The binder covered a largely helical surface of a bacterial PIN domain-containing protein, where exposed aliphatic and aromatic side chains lay among a few acidic ones. It was a minibinder of 78 residues that laid two helices across this patch. All structures and effects on binding described here were computed, and none has been checked by experiment.

The target sequence was: MEQKIIDTNIILRFLTKDDESLYRRAVDIFRKAESGEYRLVVKPIVVAEVAFVLESFYKQKRLQIADALKVFLSQKWLKVEERKVLLSLWGSYEDGQHFVDSYLLATAREQKVGLLTFDKQLSKQI

The starting binder sequence was: NQKPKGQYTPQERLARRAQARSLYRGFRSFLNRFKRVQLAGIAGASRARRARERARLNASIARLLARFRRRLEDRYGD

A model of the two together, with the target as the first chain:
Amino acid sequence: MEQKIIDTNIILRFLTKDDESLYRRAVDIFRKAESGEYRLVVKPIVVAEVAFVLESFYKQKRLQIADALKVFLSQKWLKVEERKVLLSLWGSYEDGQHFVDSYLLATAREQKVGLLTFDKQLSKQI
Amino acid sequence: NQKPKGQYTPQERLARRAQARSLYRGFRSFLNRFKRVQLAGIAGASRARRARERARLNASIARLLARFRRRLEDRYGD
């Protein structure tokens, strides 16, 4: 089965529906992947960009962002790199932690290693 | 609450450009932090693999920044 890396804009058009034509095209792309025509690969940097753009550009609330991305990244027909990390980081994110620090904390927990940081807020979550 | 293009005052245009610059710098900083975390995750890999991944991340970040600049121009442009 052919693998294709999914671009940030496809995810953003699907989640925001800010352009009806591009939304319908995104739905068609996902429908074909769900049917097994190809496998969509989701890279961690794409998830990071989606979260940043939704929060900073679209001004969505963190709870809304976390809920949408948890549902999206849970789809079994997606090949999500680091899926466990990318699903587990949202608690810290919802509590106000920066995305990258939430990702770091989730990574350290998944790898069962300590996290050394000078950031007092992040230290409290270790 | 955006006005149609050309209906912002000079002071409003200055503030909008400053906001766009702030968002761009924030996104660049965010992407560079994410890159550092990704590369730290492969610190035990070969020198060749680390070099390839750094190059891949740099190319991705360059494309993402260029696209984000276009988003900012579309929303905050004069």
């Amino acid at each position: 089965m052919e693998q294709k890396i999914i671009d940030t804009n496809i995810i953003l058009r699907f989640l925001t529906k800010d352009d009806e034509s591009l939304y319908r095209r995104a739905v068609d792309i996902f429908r074909k992947a769900e049917s097994g025509e190809y496998r969509l690969v989701v890279k961690p940097i794409v998830v990071a960009e989606v979260a940043f753009v939704l929060e900073s550009f679209y001004k969505q609330k963190r709870l809304q962002i976390a809920d949408a991305l948890k549902v999206f990244l849970s789809q079994k027909w997606l090949k999500v790199e680091e899926r466990k990390v990318l699903l587990s980081l949202w608690g810290s994110y919802e509590d106000g932690q920066h995305f990258v620090d939430s990702y770091l904390l989730a990574t350290a927990r998944e790898q069962k290693v300590g996290l050394l940081t000078f950031d007092k807020q992040l230290s409290k979550q270790i | 609450n955006q006005k149609p293009k050309g209906q912002y005052t000079p002071q409003e245009r200055l503030a909008r450009r400053a906001q766009a610059r702030s968002l761009y710098r924030g996104f660049r900083s965010f992407l560079n932090r994410f890159k550092r975390v990704q590369l730290a995750g492969i610190a035990g890999a070969s020198r060749a693999r680390r070099a390839r991944e750094r190059a891949r991340l740099n190319a991705s970040i360059a494309r993402l920044l260029a696209r984000f600049r276009r988003r900012l121009e579309d929303r905050y442009g004069d």

The binder's first helix ran from the target's Phe52 across Ala48 and Val100 to Tyr103, while its second passed over the target's Ile45, Glu49 and Phe57. Each new design was made from the best one so far, called the working design, and compared with it. At first this was the starting binder.

The first design combined Arg33Met with Arg71Ala and was predicted to underperform the working design by a wide margin. The binder's Arg33 had rested on the target's Val100 and formed a salt bridge with Asp101. Arg71, on the other binder helix, had hydrogen-bonded to the target's Asn9, paired with Glu49 and lain against Phe57. Neither replacement could make such polar interactions, and the complex could no longer be modeled reliably. This design alone could not divide the loss between the changes.

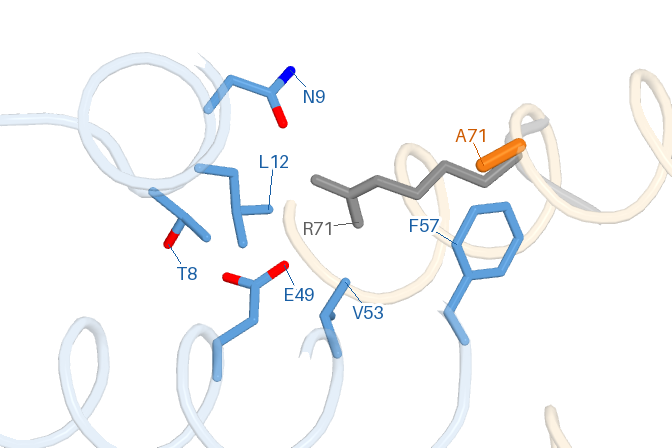
Arg71Ala, laid onto the earlier design's pose near the target's Asn9, Glu49 and Phe57, with the old side chain gray, the new one orange and the target's residues blue. These views use one predicted model apiece and draw its polar contacts as dashes; some don't hold up in repeat predictions, and the text doesn't count them.

With Arg71Leu, predicted binding was weakened relative to the working design. Leucine could in principle supply a hydrocarbon surface for the target's Phe57, but it had nothing to offer Asn9 or Glu49. The binder's placement became uncertain, suggesting that hydrophobic bulk was a poor substitute for arginine's polar tip.

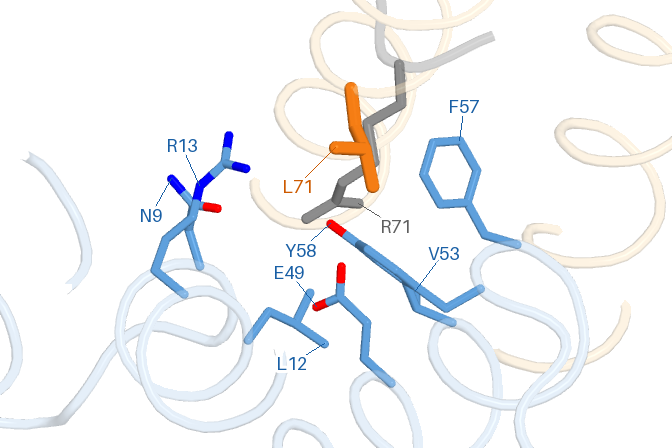
Arg71Leu near the target's Asn9, Glu49 and Phe57.

For Phe27Trp, modeled binding deteriorated. The binder's Phe27 had lain against the target's Glu49 and Phe52. Tryptophan kept an aromatic face but added a second ring and a polar NH group. No dependable arrangement emerged to show its contacts, so a poor fit of the larger ring remained only a plausible explanation.

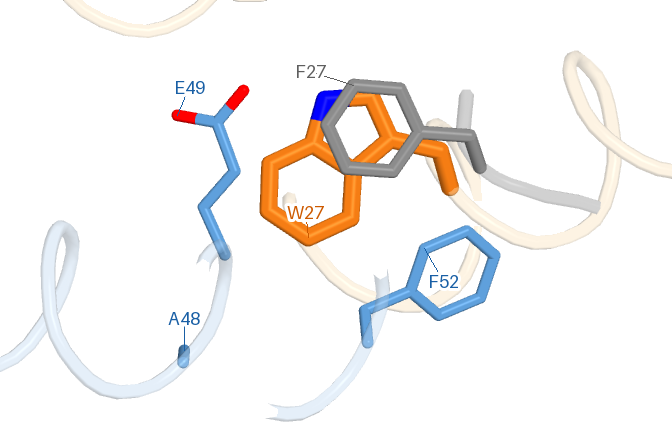
Phe27Trp beside the target's Ala48, Glu49 and Phe52.

The design carrying Val37Asp was predicted to underperform the working design. The binder's Val37 had nestled against the target's Tyr103 and Leu104, whereas the aspartate version had no well-defined position on the target. Burying a carboxylate strips it of water, and this mostly nonpolar patch probably offered little in return.

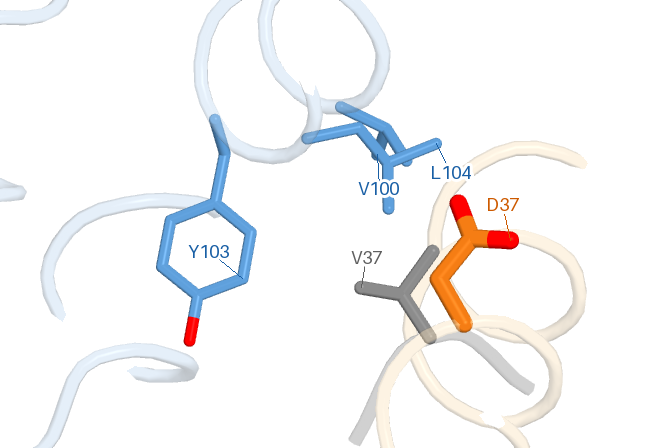
Val37Asp beside the target's Val100, Tyr103 and Leu104.

Leu23Tyr and Phe30Met together left predicted binding about unchanged. The binder's Leu23 had only grazed the target's Phe52 and Ser56. Tyrosine reached Ser56 and Phe57 and made hydrogen bonds to Lys59 and the backbone of Ser56. At binder position 30, methionine kept phenylalanine's contacts with the target's Ala48, Phe52 and Val100 but lost Phe99. Gains and losses may have canceled, although neither change was tested alone, and neither was carried forward.

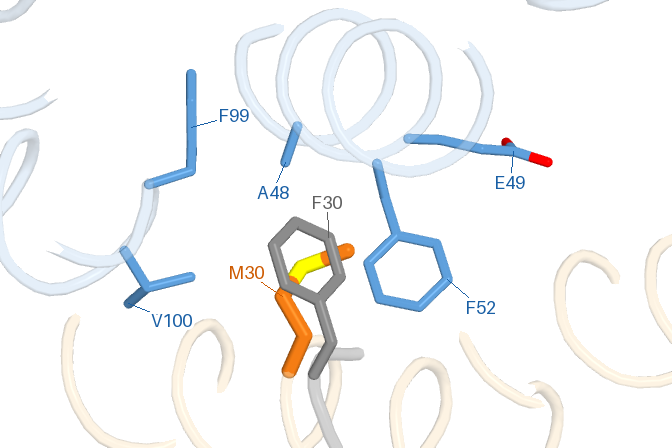
Phe30Met among the target's Ala48, Phe52, Phe99 and Val100.

With Arg33Lys, computed binding persisted essentially unchanged. Lysine, like arginine, has a long chain ending in a charged, water-loving group, and it reproduced both the contact with the target's Val100 and the salt bridge to Asp101. With no advantage to the change, the working design kept Arg33.

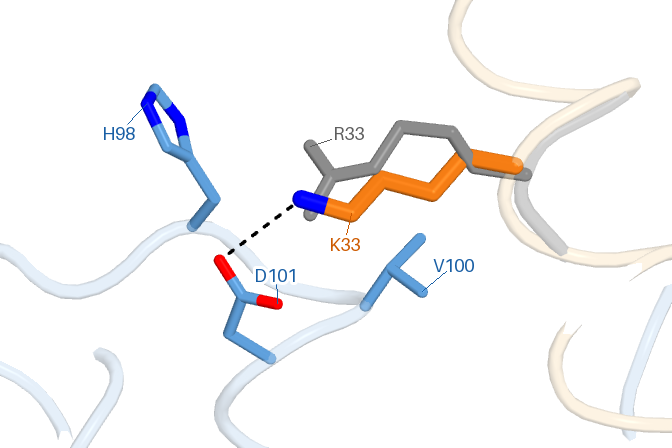
Arg33Lys near the target's His98, Val100 and Asp101.

Arg33Met on its own was predicted to underperform the working design. Methionine was long enough, in principle, to cover the target's Val100, but it could not pair with Asp101, and the binder's position was poorly determined. The change had both removed a salt bridge and made a polar site hydrophobic, and the comparison could not tell which mattered.

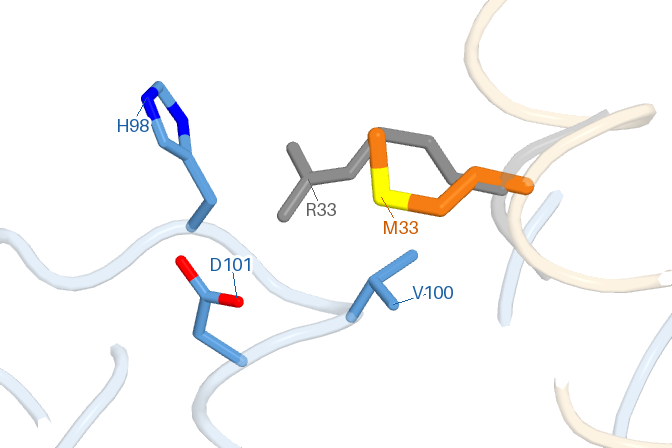
Arg33Met near the target's His98, Val100 and Asp101.

Arg71Ala on its own weakened predicted binding. A methyl group could not span the distance that arginine had crossed to the target's Asn9, Glu49 and Phe57, and the model gave no trustworthy complex. Each change in the first design was therefore unfavorable by itself, and the pair had fared worse than either.

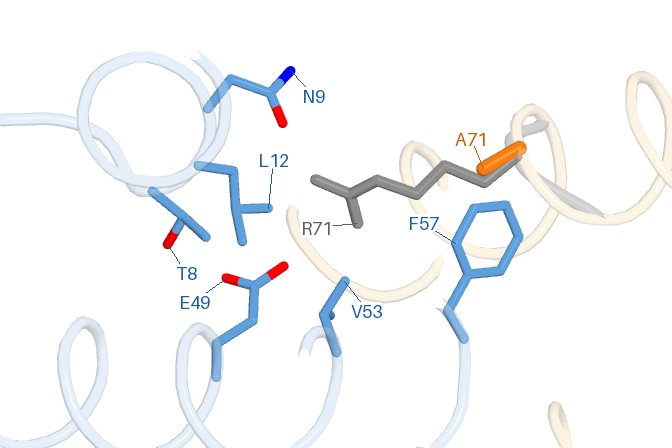
Arg71Ala, laid onto the earlier design's pose near the target's Asn9, Glu49 and Phe57.

For Arg71Lys, modeled binding deteriorated relative to the working design. Lysine preserved the positive charge, yet the binder's placement was again doubtful. Arginine reaches farther, and its flat guanidinium group can donate hydrogen bonds in several directions. That geometry, which alanine, leucine and lysine all lack, probably let it engage the target's Asn9 and Glu49 at once while lying against Phe57.

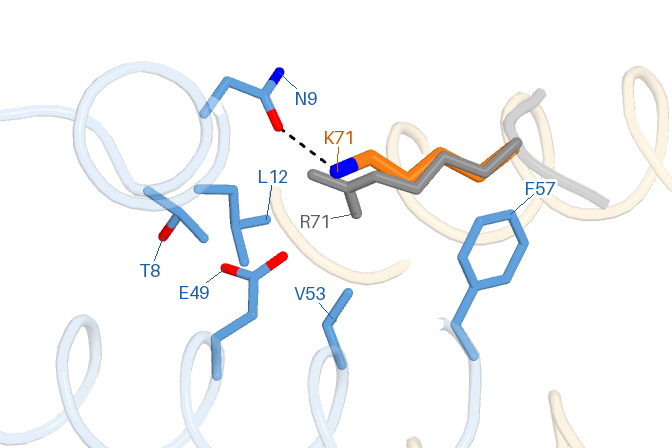
Arg71Lys near the target's Asn9, Glu49 and Phe57.

The design with Gln19Leu was predicted to underperform the working design. The binder's Gln19 had made only glancing contact with the target's Lys59, at the rim of the interface, yet with leucine the complex could not be modeled with confidence. So faint a contact did not explain the result.

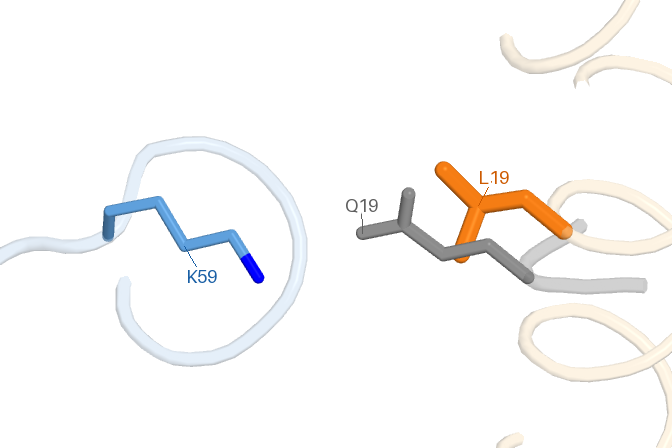
Gln19Leu near the target's Lys59.

With Phe27Arg, predicted binding was greatly weakened. Although the target's Glu49 lay close by as a possible partner for a positive charge, no credible arrangement was found. The change removed the ring that had lain against the target's Phe52, and the binder's Arg67 and Arg71 were already paired with Glu49. Taken with the tryptophan result, this suggested a site suited to a nonpolar ring of phenylalanine's size.

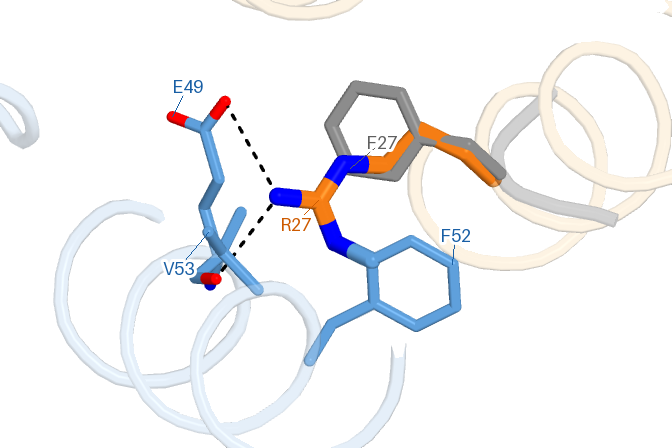
Phe27Arg beside the target's Glu49, Phe52 and Val53.

For Phe34Trp together with Leu64Met, modeled binding improved greatly. The binder's Trp34 touched the same target residues as phenylalanine had: Pro44, Ile45, Ala48, Val100 and Tyr103. Met64, like leucine, lay on the target's Ile45 and Glu49. Elsewhere, the binder's Arg33 gained a contact with the target's His98 and its Leu72 with Phe57, while several interactions disappeared, including the salt bridge from the binder's Arg71 to Glu49.

These contacts did not account for so large a gain. A closer fit against the same neighbors was possible, but neither change could be credited separately. Both were carried into the new working design.

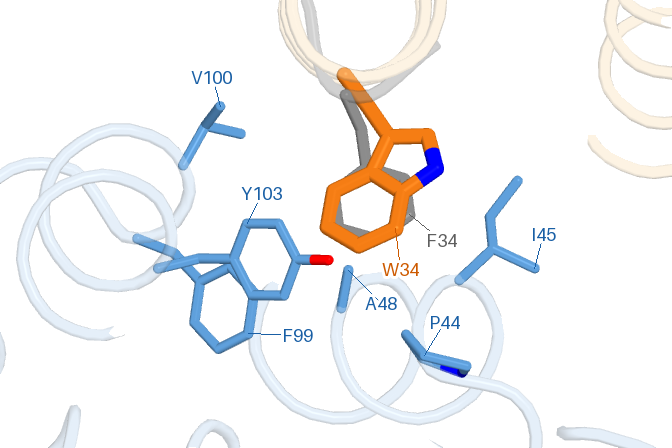
Phe34Trp among the target's Pro44, Ile45, Ala48, Val100 and Tyr103.

The design adding Gly41Gln was predicted to outperform the working design. Glycine had made no lasting contact with the target, whereas glutamine brushed its Tyr103, Thr107 and Gln111. These light contacts may have helped. Glutamine also favors helix formation more than glycine does, so it may have steadied the binder's first helix. Gln41 joined the working design.

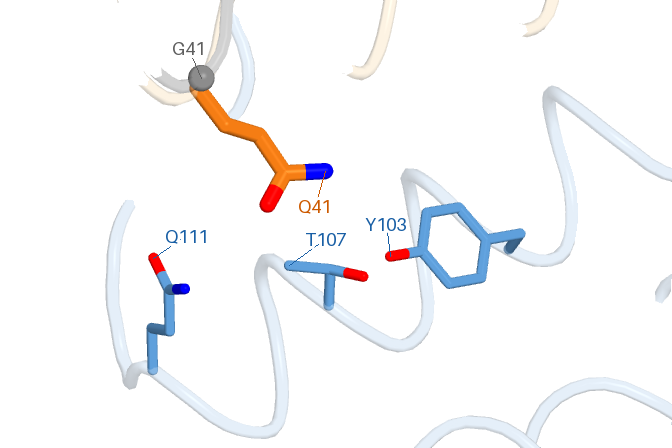
Gly41Gln near the target's Tyr103, Thr107 and Gln111.

With Trp34Phe, which restored the original residue, predicted binding improved relative to the working design. Phenylalanine kept tryptophan's target contacts and added Phe99. The binder's Gln41 now hydrogen-bonded to the target's Tyr103, its Ile61 reached Ile45 and its Met64 reached Val46, although its Arg33 lost touch with His98.

The smaller ring may have let both helices settle more closely. Since tryptophan was dispensable here, Leu64Met became the likelier source of the earlier large gain, though it was never tested alone. The working design now carried Phe34, Gln41 and Met64.

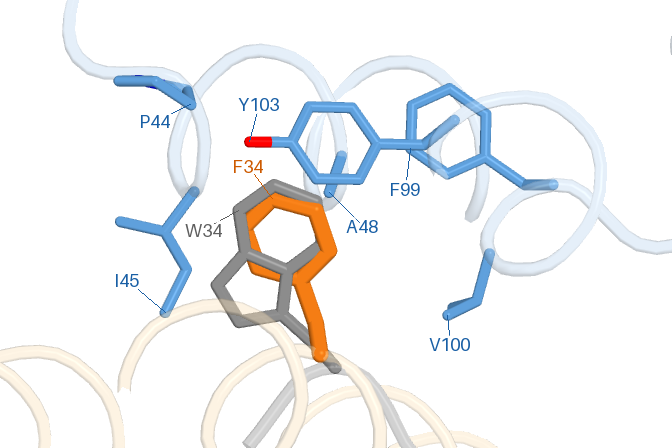
Trp34Phe among the target's Ile45, Ala48, Phe99, Val100 and Tyr103.

For Phe30Ile together with Phe68His, modeled binding deteriorated sharply. The binder's Phe30 had been surrounded by the target's Ala48, Phe52, His98, Phe99 and Val100, while its Phe68 had covered Val53 and Phe57. Isoleucine is shorter and branches close to the backbone, and histidine is smaller and more polar than phenylalanine. Either might have loosened the hydrophobic contact, but the binder could not be placed reliably and their effects could not be separated.

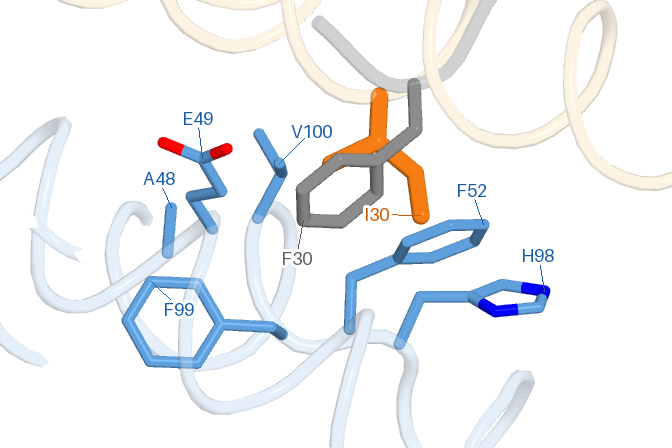
Phe30Ile among the target's Ala48, Phe52, His98, Phe99 and Val100.

The design with Arg33Glu was predicted to roughly match the working design. Glutamate still rested on the target's Val100, but the salt bridge gave way to a like charge close to Asp101. The bridge was thus apparently dispensable, at least in this background. Arginine, lysine and glutamate had all been tolerated where methionine had not, which suggested that the position needed a water-loving side chain more than a particular charge. Arg33 was retained.

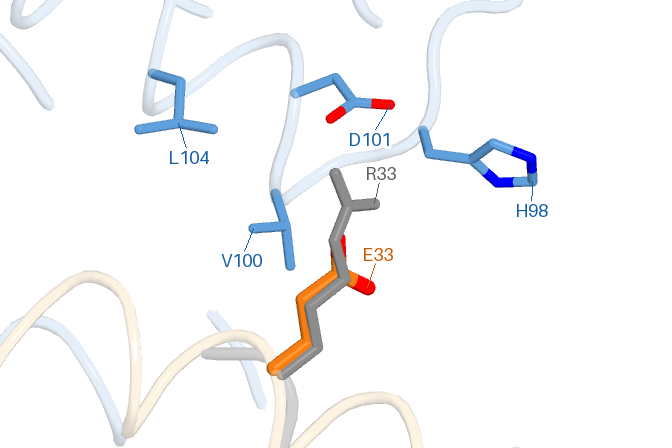
Arg33Glu near the target's His98, Val100 and Asp101.

The best design overall was therefore the one obtained after Trp34Phe. It differed from the start only by Gly41Gln and Leu64Met, had a confidently modeled interface and was predicted to bind far better.

Its sequence was: NQKPKGQYTPQERLARRAQARSLYRGFRSFLNRFKRVQLAQIAGASRARRARERARLNASIARMLARFRRRLEDRYGD

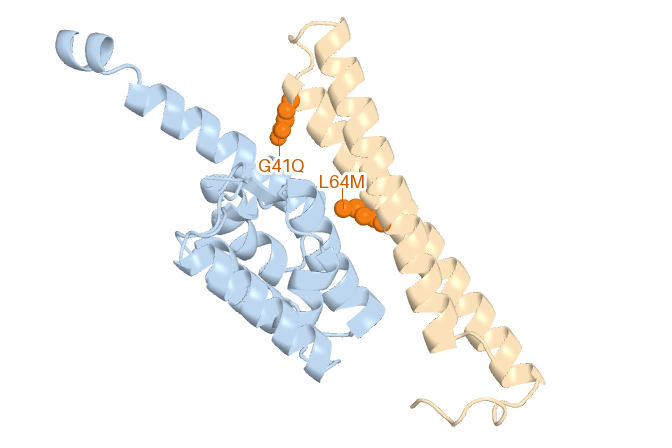
The final complex, with the target pale blue, the binder pale orange and the side chains that differ from the start shown as orange spheres.

The predictions favored a binder that covered this target's hydrophobic patch with well-fitted nonpolar side chains. On the first helix, these were Phe27 against the target's Phe52, Phe30 and Phe34 around its Ala48, Phe99 and Val100, and Val37 against its Tyr103 and Leu104. On the second, Met64 lay over the target's Ile45 and Val46, and Phe68 over its Val53 and Phe57.

Among polar residues, the predictions favored arginine at binder position 71, which reached the target's Asn9 and shared Glu49 with the binder's Arg67. They also favored glutamine over glycine at binder position 41, beside the target's Tyr103, and accepted either charge at binder position 33. They weighed against tryptophan at binder position 27 and, in the final background, at 34; against arginine at 27 or aspartate at 37; against leucine at 19 or methionine at 33; against combining Ile30 with His68; and against every replacement tried for Arg71, even lysine.